The target was a PhnB-like domain-containing protein from Pseudomonadota.

Target sequence: MQTAPHVNFKGNCREAFNFYAETFGGRIVFAMTYGEAPGSENAPAEVRRQIIHARVDFGGQYLLGCDAPADRYQAPQGFAVMAALEKPADAERVFKALAESGTISMPFQETFWAHGFGMCTDRFGTPWMVNCAKPPEALEAVRGRSSASAGRA

Starting minibinder sequence: GVKVRPLSPEEVARMKGMSKKELVKALEAHIAKNPSMAEALKEAKSAKGYAAFTQALKRLLLML

Folding the sequences together gives this model.
Amino acid sequence: MQTAPHVNFKGNCREAFNFYAETFGGRIVFAMTYGEAPGSENAPAEVRRQIIHARVDFGGQYLLGCDAPADRYQAPQGFAVMAALEKPADAERVFKALAESGTISMPFQETFWAHGFGMCTDRFGTPWMVNCAKPPEALEAVRGRSSASAGRA
Amino acid sequence: GVKVRPLSPEEVARMKGMSKKELVKALEAHIAKNPSMAEALKEAKSAKGYAAFTQALKRLLLML
């Protein structure tokens, strides 16, 4: 059994997937437009340029996508793709790249569980969470301090 | 079940120049013996018109 997110786009799937491959260091392992599929000879040029199916590989984890027909496109919502990065500087760089010309719903910042965490919707409409988690021992130290502070009352 | 190997870049490039019959045959050969592919293959082979074919093709491509 395999699972992977499939995201619909409004004509910019190829541009989005090129951006994700560059940003996260992945590879596009499949991309086909409607024009590259047979039977599209009479379709408008706009439709022929749209992606029927694309796959980007991040070392065995995939993102899938297509360009939805204009009359059926709905902006992705009610979920986020979570990108976990090991180094805070990489996580900040990735968050800034994803958020560029997009919408930030939570600025990239330190939390009790993360050296950095942020939430945005990128310029292609994909919702993201970027997380650079603290190691488990740091989380226990934070909980220990919180418990000690609460106990002083 | 039968494992589906990743397509090579050369295989992907060849698929972009194929007719309907050729593309369905190539996908069938690549993803043999998957019951879900059998239904989508039947739909692609019998599709009337562009919309029906592209819907069947989308189902086949998801199985890659």
């Amino acid at each position: 059994m395999q699972t992977a997110p499939h995201v619909n786009f409004k004509g910019n799937c190829r541009e989005a997937f090129n951006f994700y491959a560059e940003t996260f260091g992945g590879r596009i392992v499949f991309a086909m437009t409607y024009g590259e599929a047979p039977g599209s000879e009479n379709a408008p040029a706009e439709v022929r340029r749209q992606i029927i199916h694309a796959r980007v590989d991040f070392g065995g984890q995939y993102l899938l996508g297509c360009d939805a027909p204009a009359d059926r496109y709905q902006a992705p919502q009610g979920f986020a793709v979570m990108a976990a990065l090991e180094k805070p500087a990489d996580a900040e760089r990735v968050f800034k790249a994803l958020a560029e010309s997009g919408t930030i719903s939570m600025p990239f910042q330190e939390t009790f569980w993360a050296h950095g965490f942020g939430m945005c919707t990128d310029r292609f409409g994909t919702p993201w969470m970027v997380n650079c988690a603290k190691p488990p021992e740091a989380l226990e130290a934070v909980r220990g301090r919180s418990s000690a502070s609460a106990g002083r009352a | 079940g039968v494992k589906v190997r990743p397509l090579s870049p050369e295989e992907v490039a060849r698929m972009k120049g194929m007719s309907k019959k050729e593309l369905v045959k190539a996908l069938e050969a690549h993803i043999a013996k998957n019951p879900s592919m059998a239904e989508a293959l039947k739909e692609a082979k019998s599709a009337k018109g562009y919309a029906a074919f592209t819907q069947a093709l989308k189902r086949l491509l998801l199985m890659l």

All structures and binding outcomes here were predicted by computation, and none was measured.

## Trial 1: Leu62Ala

Once Leu62Ala was introduced, the predicted interaction with the target stayed about the same. Leu62, in the binder's fourth helix, only grazed target His6, His53 and Arg55. Alanine did likewise and also brushed target Leu64, so the larger side chain apparently contributed little. The starting design remained the template.

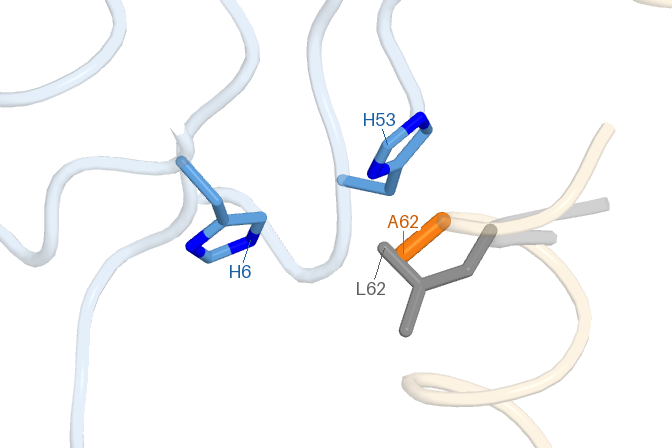
Leu62Ala near target His6 and His53, with the old side chain gray, the new one orange and target residues blue. These views use one predicted model apiece and draw its polar contacts as dashes; the text follows the consensus of the predictions, so the two can differ.

## Trial 2: Leu62Gly

Leu62Gly was examined here, and it greatly diminished predicted binding. The variant could not be placed reliably on the target. Since alanine had been tolerated, losing leucine's bulk was an unlikely cause. More plausibly, glycine's flexibility loosened the end of the fourth helix. The mutation was dropped.

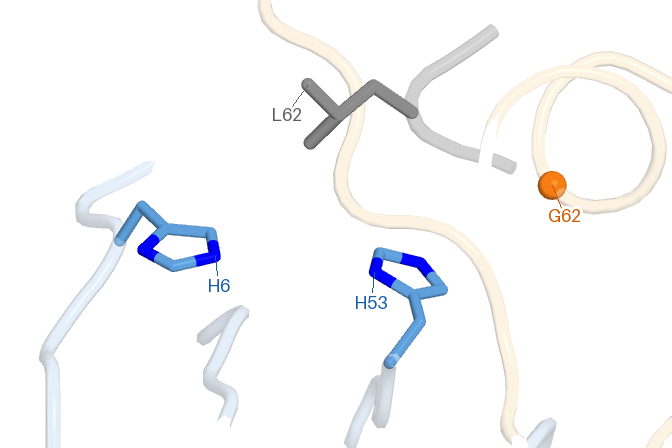
Leu62Gly overlaid on the template's pose, near target His6 and His53.

## Trial 3: Leu61Asp

Leu61Asp against the template gave a large predicted advantage to the template, which was kept. Binder Leu61 had rested against target Phe30 and His53, with a backbone hydrogen bond to the latter. Aspartate left no dependable binding mode, probably because a short, charged side chain is costly to bury against these strand residues.

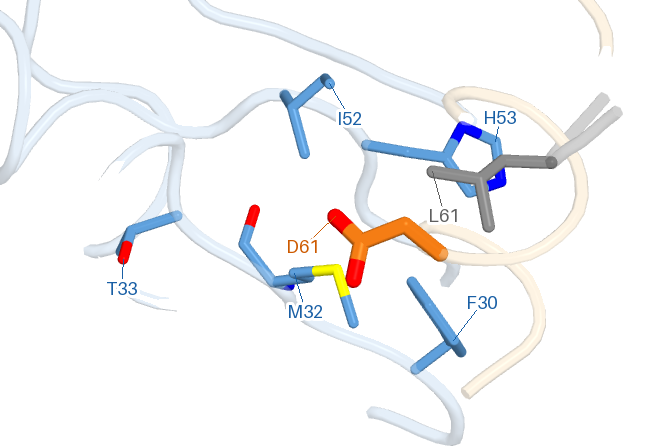
Leu61Asp overlaid on the template's pose, with target Phe30, Met32, Ile52 and His53.

## Trial 4: Met15Trp

Met15Trp, compared with the template, produced much looser predicted binding and was discarded. Met15, in the binder's first helix, had made only glancing contact with target Met32. With tryptophan, the complex had no well-defined arrangement. The rigid ring may have crowded the interface or the binder's own core.

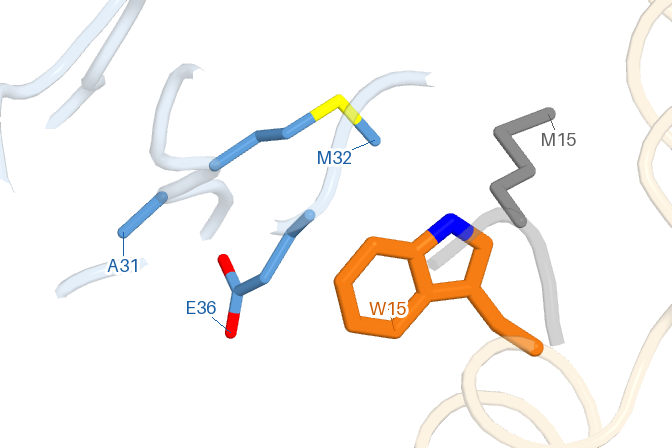
Met15Trp overlaid on the template's pose, near target Ala31, Met32 and Glu36.

## Trial 5: Leu7Phe

With Leu7Phe included, the binder was predicted to underperform the template. Both side chains at this loop position lay against target Phe30, and binder Met15 even gained packing with target Phe30 and Met32. The contacts did not explain the decline. Leucine was retained.

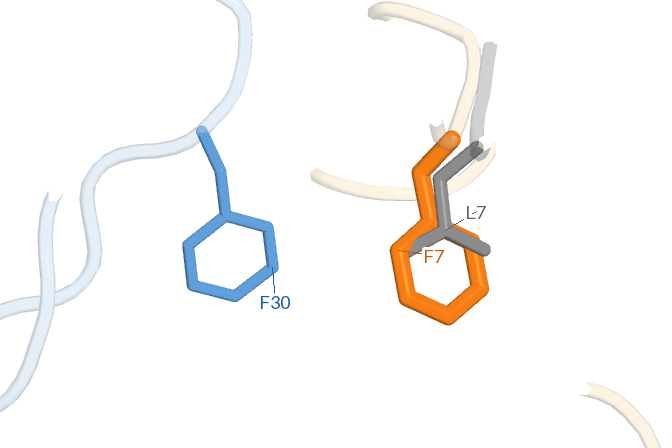
Leu7Phe beside target Phe30.

## Trial 6: Leu64Lys

Once Leu64Lys was introduced, the predicted interaction weakened sharply. The binder's terminal leucine had covered target Phe30, whereas the lysine variant found no convincing placement. A positive charge probably suited neither that aromatic surface nor nearby target Arg55. The template was unchanged.

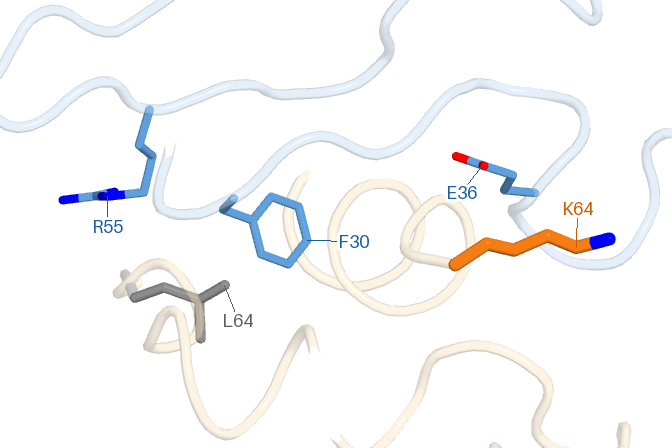
Leu64Lys overlaid on the template's pose, with target Phe30, Glu36 and Arg55.

## Trial 7: Ser19Lys

Ser19Lys was examined next, and predicted binding was essentially unaffected. Serine and lysine at this binder loop position both just skimmed target Pro38, consistent with a peripheral site. A backbone hydrogen bond appeared between binder Gly17 and target Glu36 without evident benefit, and the mutation was not adopted.

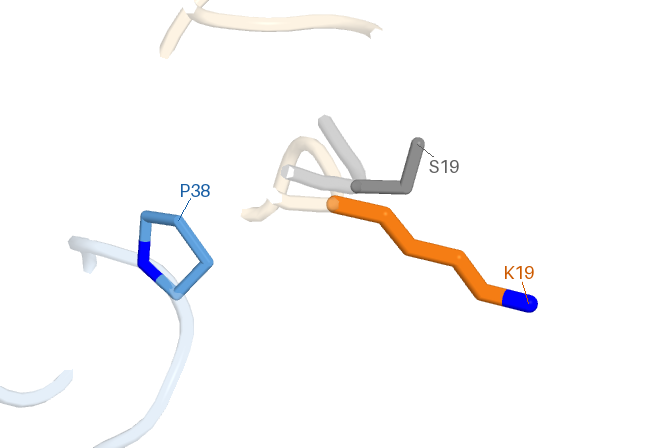
Ser19Lys near target Pro38.

## Trial 8: Leu61Met

Leu61Met against the template was a tie in predicted binding. Methionine kept leucine's packing with target Phe30 and His53 and reached Met32 and Ile52, but lost the backbone hydrogen bond. Unlike aspartate, it preserved the site's hydrophobic character, which likely explained the tolerance.

The binder also shifted. Its Leu7 and Val12 left target Phe30, while its Lys20 took over the hydrogen bond to the target Ala31 backbone from Lys16 and paired with target Glu36. Gains and losses seemed to balance, and Leu61 stayed.

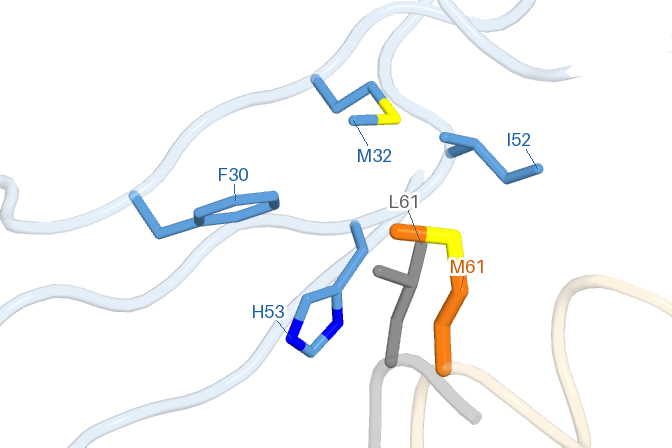
Leu61Met among target Phe30, Met32, Ile52 and His53.

## Trial 9: Lys16Arg

Lys16Arg, compared with the template, produced tighter predicted binding. Lys16, in the binder's first helix, had hydrogen-bonded to the target Ala31 backbone and formed a salt bridge with target Glu36. Arginine did neither and sat near target Arg55, a normally unfavorable pairing of like charges.

The binder moved, and its Lys20 left target Pro38 to assume both of Lys16's former roles. Binder Leu7 and Val12 came away from target Phe30. The benefit may have come from this repositioning, although a similar shift with Leu61Met had brought none. The variant became the template.

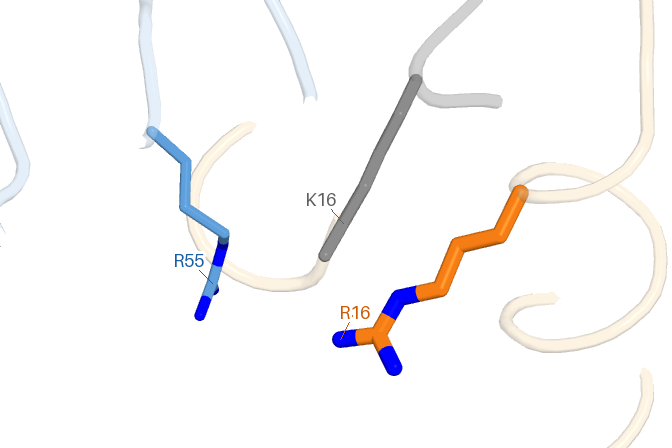
Lys16Arg near target Arg55, with the previous binder overlaid on the new pose.

## Trial 10: Leu41Pro

With Leu41Pro included, the binder was predicted to fall far short of the template. Leu41, in the binder's third helix, had only brushed target Gly39, and proline made no lasting contact. With so little direct interaction to lose, the likelier cause was distortion of the helix, since proline cannot donate a backbone hydrogen bond. The mutation was rejected.

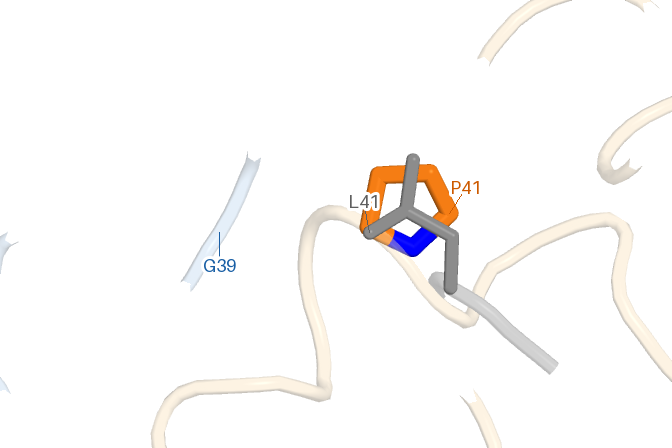
Leu41Pro near target Gly39.

## Trial 11: Lys33Glu + Gln55Glu + Leu64Phe

Once Lys33Glu + Gln55Glu + Leu64Phe was introduced, the predicted interaction strengthened. Binder position 33, in the second helix, had no persistent target contact before or after. Gln55, in the fourth, had grazed target Arg72, while Glu55 held no stable contact in this model.

Binder Phe64 kept leucine's packing against target Phe30 and added a backbone hydrogen bond to target Arg55. Pairing aromatic rings was a plausible benefit, but the three mutations were not tested separately, so none could be credited alone. All entered the template.

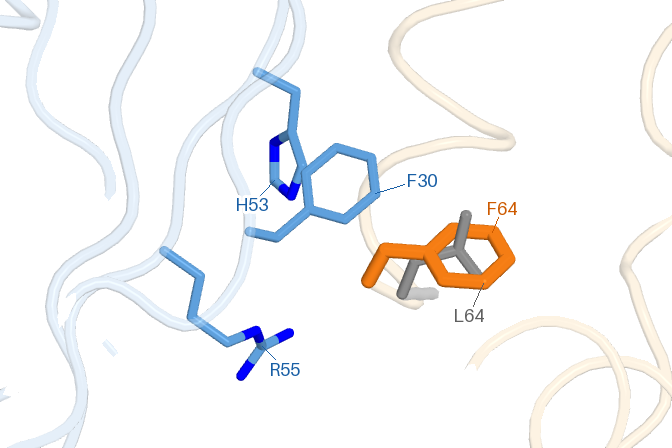
Leu64Phe with target Phe30, His53 and Arg55.

## Trial 12: Glu28Arg + Leu57Phe + Lys58Ile

Glu28Arg + Leu57Phe + Lys58Ile was examined here, and predicted binding was greatly diminished. Binder Arg28 still lay against target Pro38 and added a salt bridge to target Glu41. In the fourth helix, Phe57 kept leucine's contact with target Pro38 but exchanged Ile52 for Met32 and Ala37. Binder Ile58 still met target Ile52 but lost lysine's packing and hydrogen bond with target Tyr34.

The disturbance around target Tyr34 and Ile52 may have outweighed the new charge pair, though no single mutation could be blamed. The set was dropped.

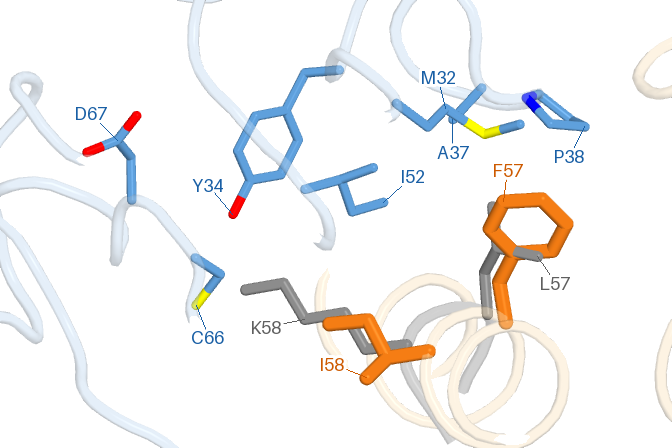
Leu57Phe + Lys58Ile with target Met32, Tyr34, Ala37, Pro38 and Ile52.

## Trial 13: Leu27Met + Leu57Phe + Leu61Tyr

Leu27Met + Leu57Phe + Leu61Tyr against the template gave the template a large predicted advantage, and it was kept. Binder residue 27, in the second helix, moved from target Pro38 to Met32. Phe57 retained target Pro38 and Ile52 and added Ala37. Binder Leu61 had nestled against target Met32, Ile52 and His53, with a backbone hydrogen bond to His53, whereas tyrosine only skimmed that histidine. Binder Phe64 also lost its hydrogen bond to target Arg55.

The larger rings may have kept the fourth helix from seating. Leu57Phe was shared with the previous trial, but was never isolated.

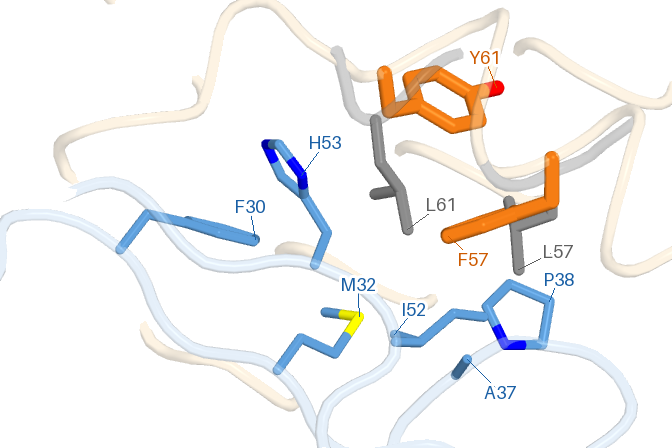
Leu57Phe + Leu61Tyr with target Phe30, Met32, Pro38, Ile52 and His53.

## Trial 14: Leu57Ser + Lys58Pro + Leu61Glu

Leu57Ser + Lys58Pro + Leu61Glu, compared with the template, produced far looser predicted binding. All three original binder residues had pressed against target Ile52, and Lys58 had hydrogen-bonded to target Tyr34. No reliable complex emerged. Serine removed hydrophobic bulk, proline could break the helix, and glutamate put an acid where aspartate had already fared badly. Any of these might have sufficed, and none was kept.

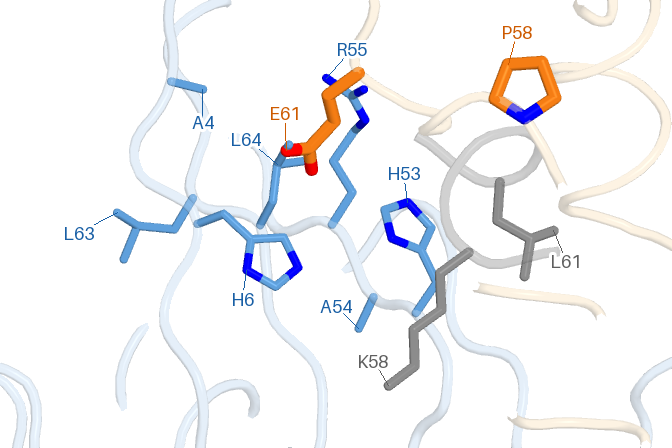
Lys58Pro + Leu61Glu overlaid on the template's pose, near target His6, His53 and Arg55.

## Trial 15: Ile31Tyr

With Ile31Tyr included, the binder was predicted to trail the template by a wide margin. Ile31, in the binder's second helix, had been one of the side chains surrounding target Pro38. The tyrosine variant had no trustworthy docking position, perhaps because its long, polar-tipped ring did not fit around that loop. Isoleucine stayed.

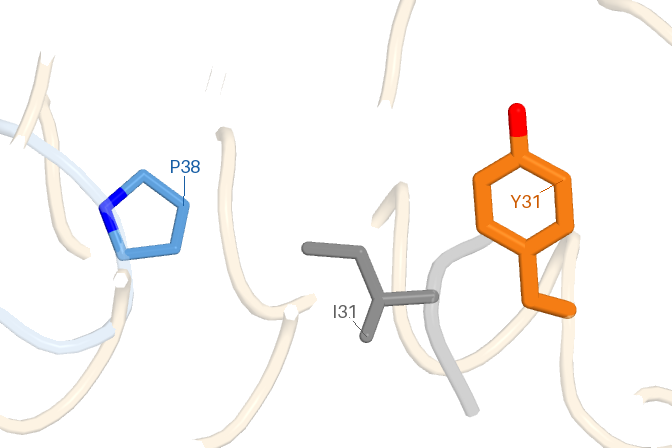
Ile31Tyr overlaid on the template's pose, beside target Pro38.

## Trial 16: Ala29Lys

Once Ala29Lys was introduced, the predicted interaction grew stronger. Neither residue at this position in the binder's second helix maintained contact with the target, so the interface offered no direct explanation. Lysine might have steadied the helix by pairing with binder Glu33 one turn away, but that was conjecture. The mutation was carried into the template.

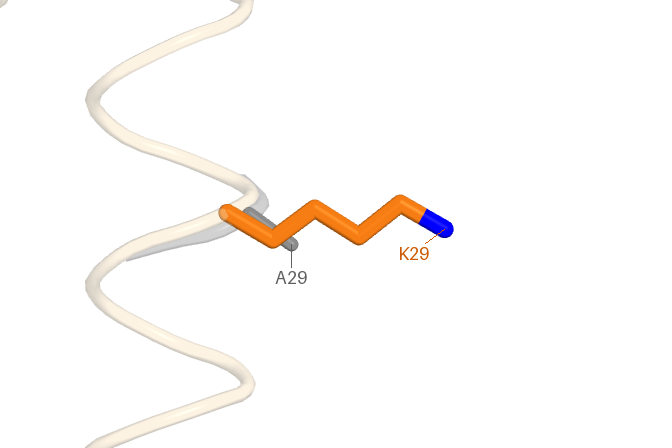
Ala29Lys, with no target residue close enough to be drawn.

## Trial 17: Ala44Ser

Ala44Ser was examined next, and it left predicted binding about level. In the binder's third helix, serine turned alanine's slight touch on target Asn42 into a hydrogen bond, and binder Tyr50 gained packing with target Tyr34. The new bond may simply have replaced bonds to water. The template kept alanine.

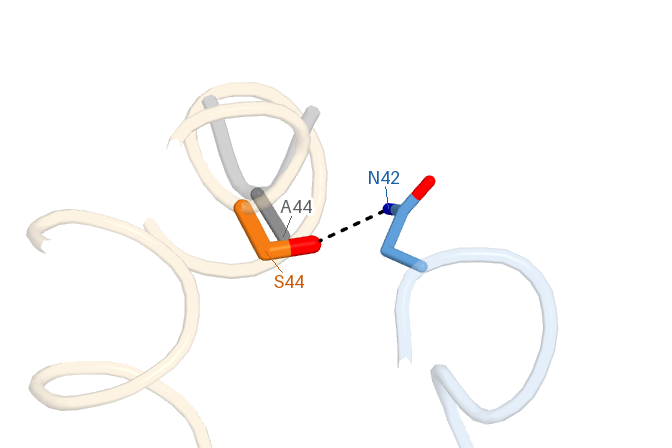
Ala44Ser beside target Asn42.

## Trial 18: Glu55Ile

Glu55Ile against the template was a predicted draw. In the current template, binder Glu55 formed a salt bridge with target Arg72, and isoleucine packed against that arginine instead. Binder Lys58 swapped target Tyr34 and Ile52 for packing and a hydrogen bond with His6, while binder Tyr50 picked up Tyr34. The salt bridge thus seemed replaceable, but the mutation was not adopted.

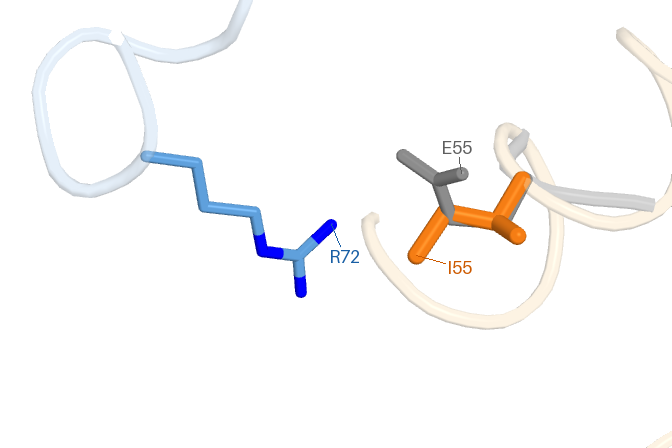
Glu55Ile beside target Arg72.

## Trial 19: Leu41Tyr + Tyr50Thr + Lys58Met

Leu41Tyr + Tyr50Thr + Lys58Met, compared with the template, produced looser predicted binding. Binder residue 41, previously marginal, now lay against target Pro38 and Gly39 and hydrogen-bonded to target Glu41. Thr50, in the fourth helix, lost tyrosine's coverage of target Asn42, Ala43 and Pro44. Binder Met58 kept target Tyr34 and Ile52 and reached Cys66, but lacked lysine's hydrogen bond.

Binder Leu27 and Thr54 also lost packing, and binder Glu28 came near the like charge of target Glu41. These costs probably exceeded the gains, though they could not be apportioned among the mutations. The template stood.

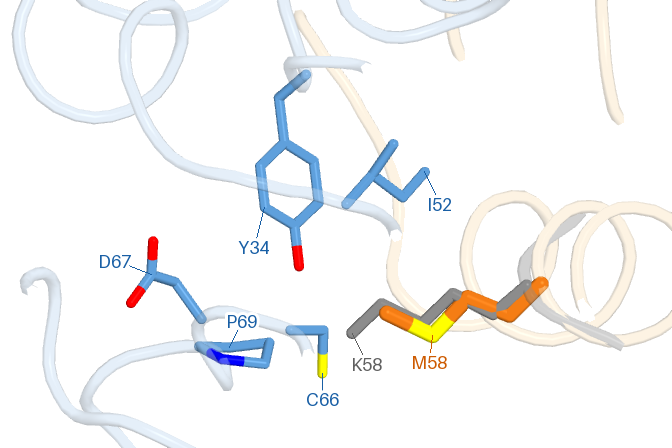
Lys58Met with target Tyr34, Ile52, Cys66, Asp67 and Pro69.

## Final design and what the target wants

The best design came from trial 16 and carried Lys16Arg + Ala29Lys + Lys33Glu + Gln55Glu + Leu64Phe. It was predicted to bind far better than the starting design, with a confidently modelled interface.

Final sequence: GVKVRPLSPEEVARMRGMSKKELVKALEKHIAENPSMAEALKEAKSAKGYAAFTEALKRLLLMF

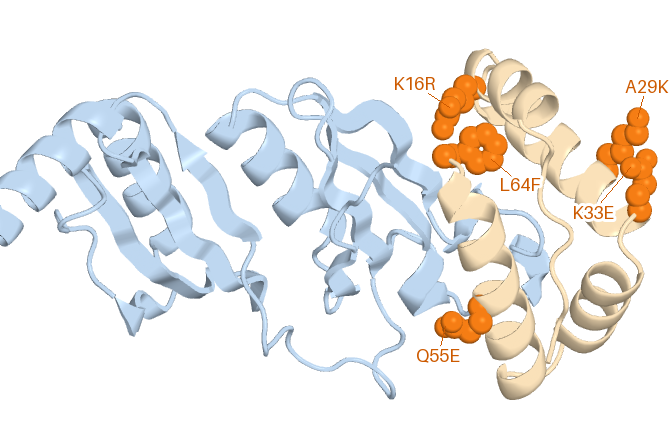
The final complex, with the target pale blue, the binder pale orange and side chains differing from the start as orange spheres.

The predictions favored a hydrophobic fourth helix lying across the target's strands. Binder Thr54, Leu57, Lys58 and Leu61 converged on target Ile52. Position 61 suited leucine or methionine, and position 64 suited leucine or phenylalanine against target Phe30. Backbone hydrogen bonds from binder residues 61, 62 and 64 secured this end to target His53 and Arg55.

Target Pro38 was the other focus, enclosed by binder Val24, Leu27, Glu28, Ile31, Phe53 and Leu57, while binder Tyr50 covered the adjoining loop. The models retained a lysine for the target Ala31 backbone and Glu36, finally binder Lys20, and placed binder Lys58 against target Tyr34. Arg16 and Lys29 were each favored, although their own contacts did not show why.

The predictions argued against an acid at binder position 61, lysine at 64, glycine at 62, proline at 41, and bulkier aromatics at 7, 15 and 31. Aromatics at 57 and 61 were suspect too, though tried only in combinations. Positions 19, 44, 55 and 62 each tolerated a substitution, but added peripheral contacts brought no predicted gain.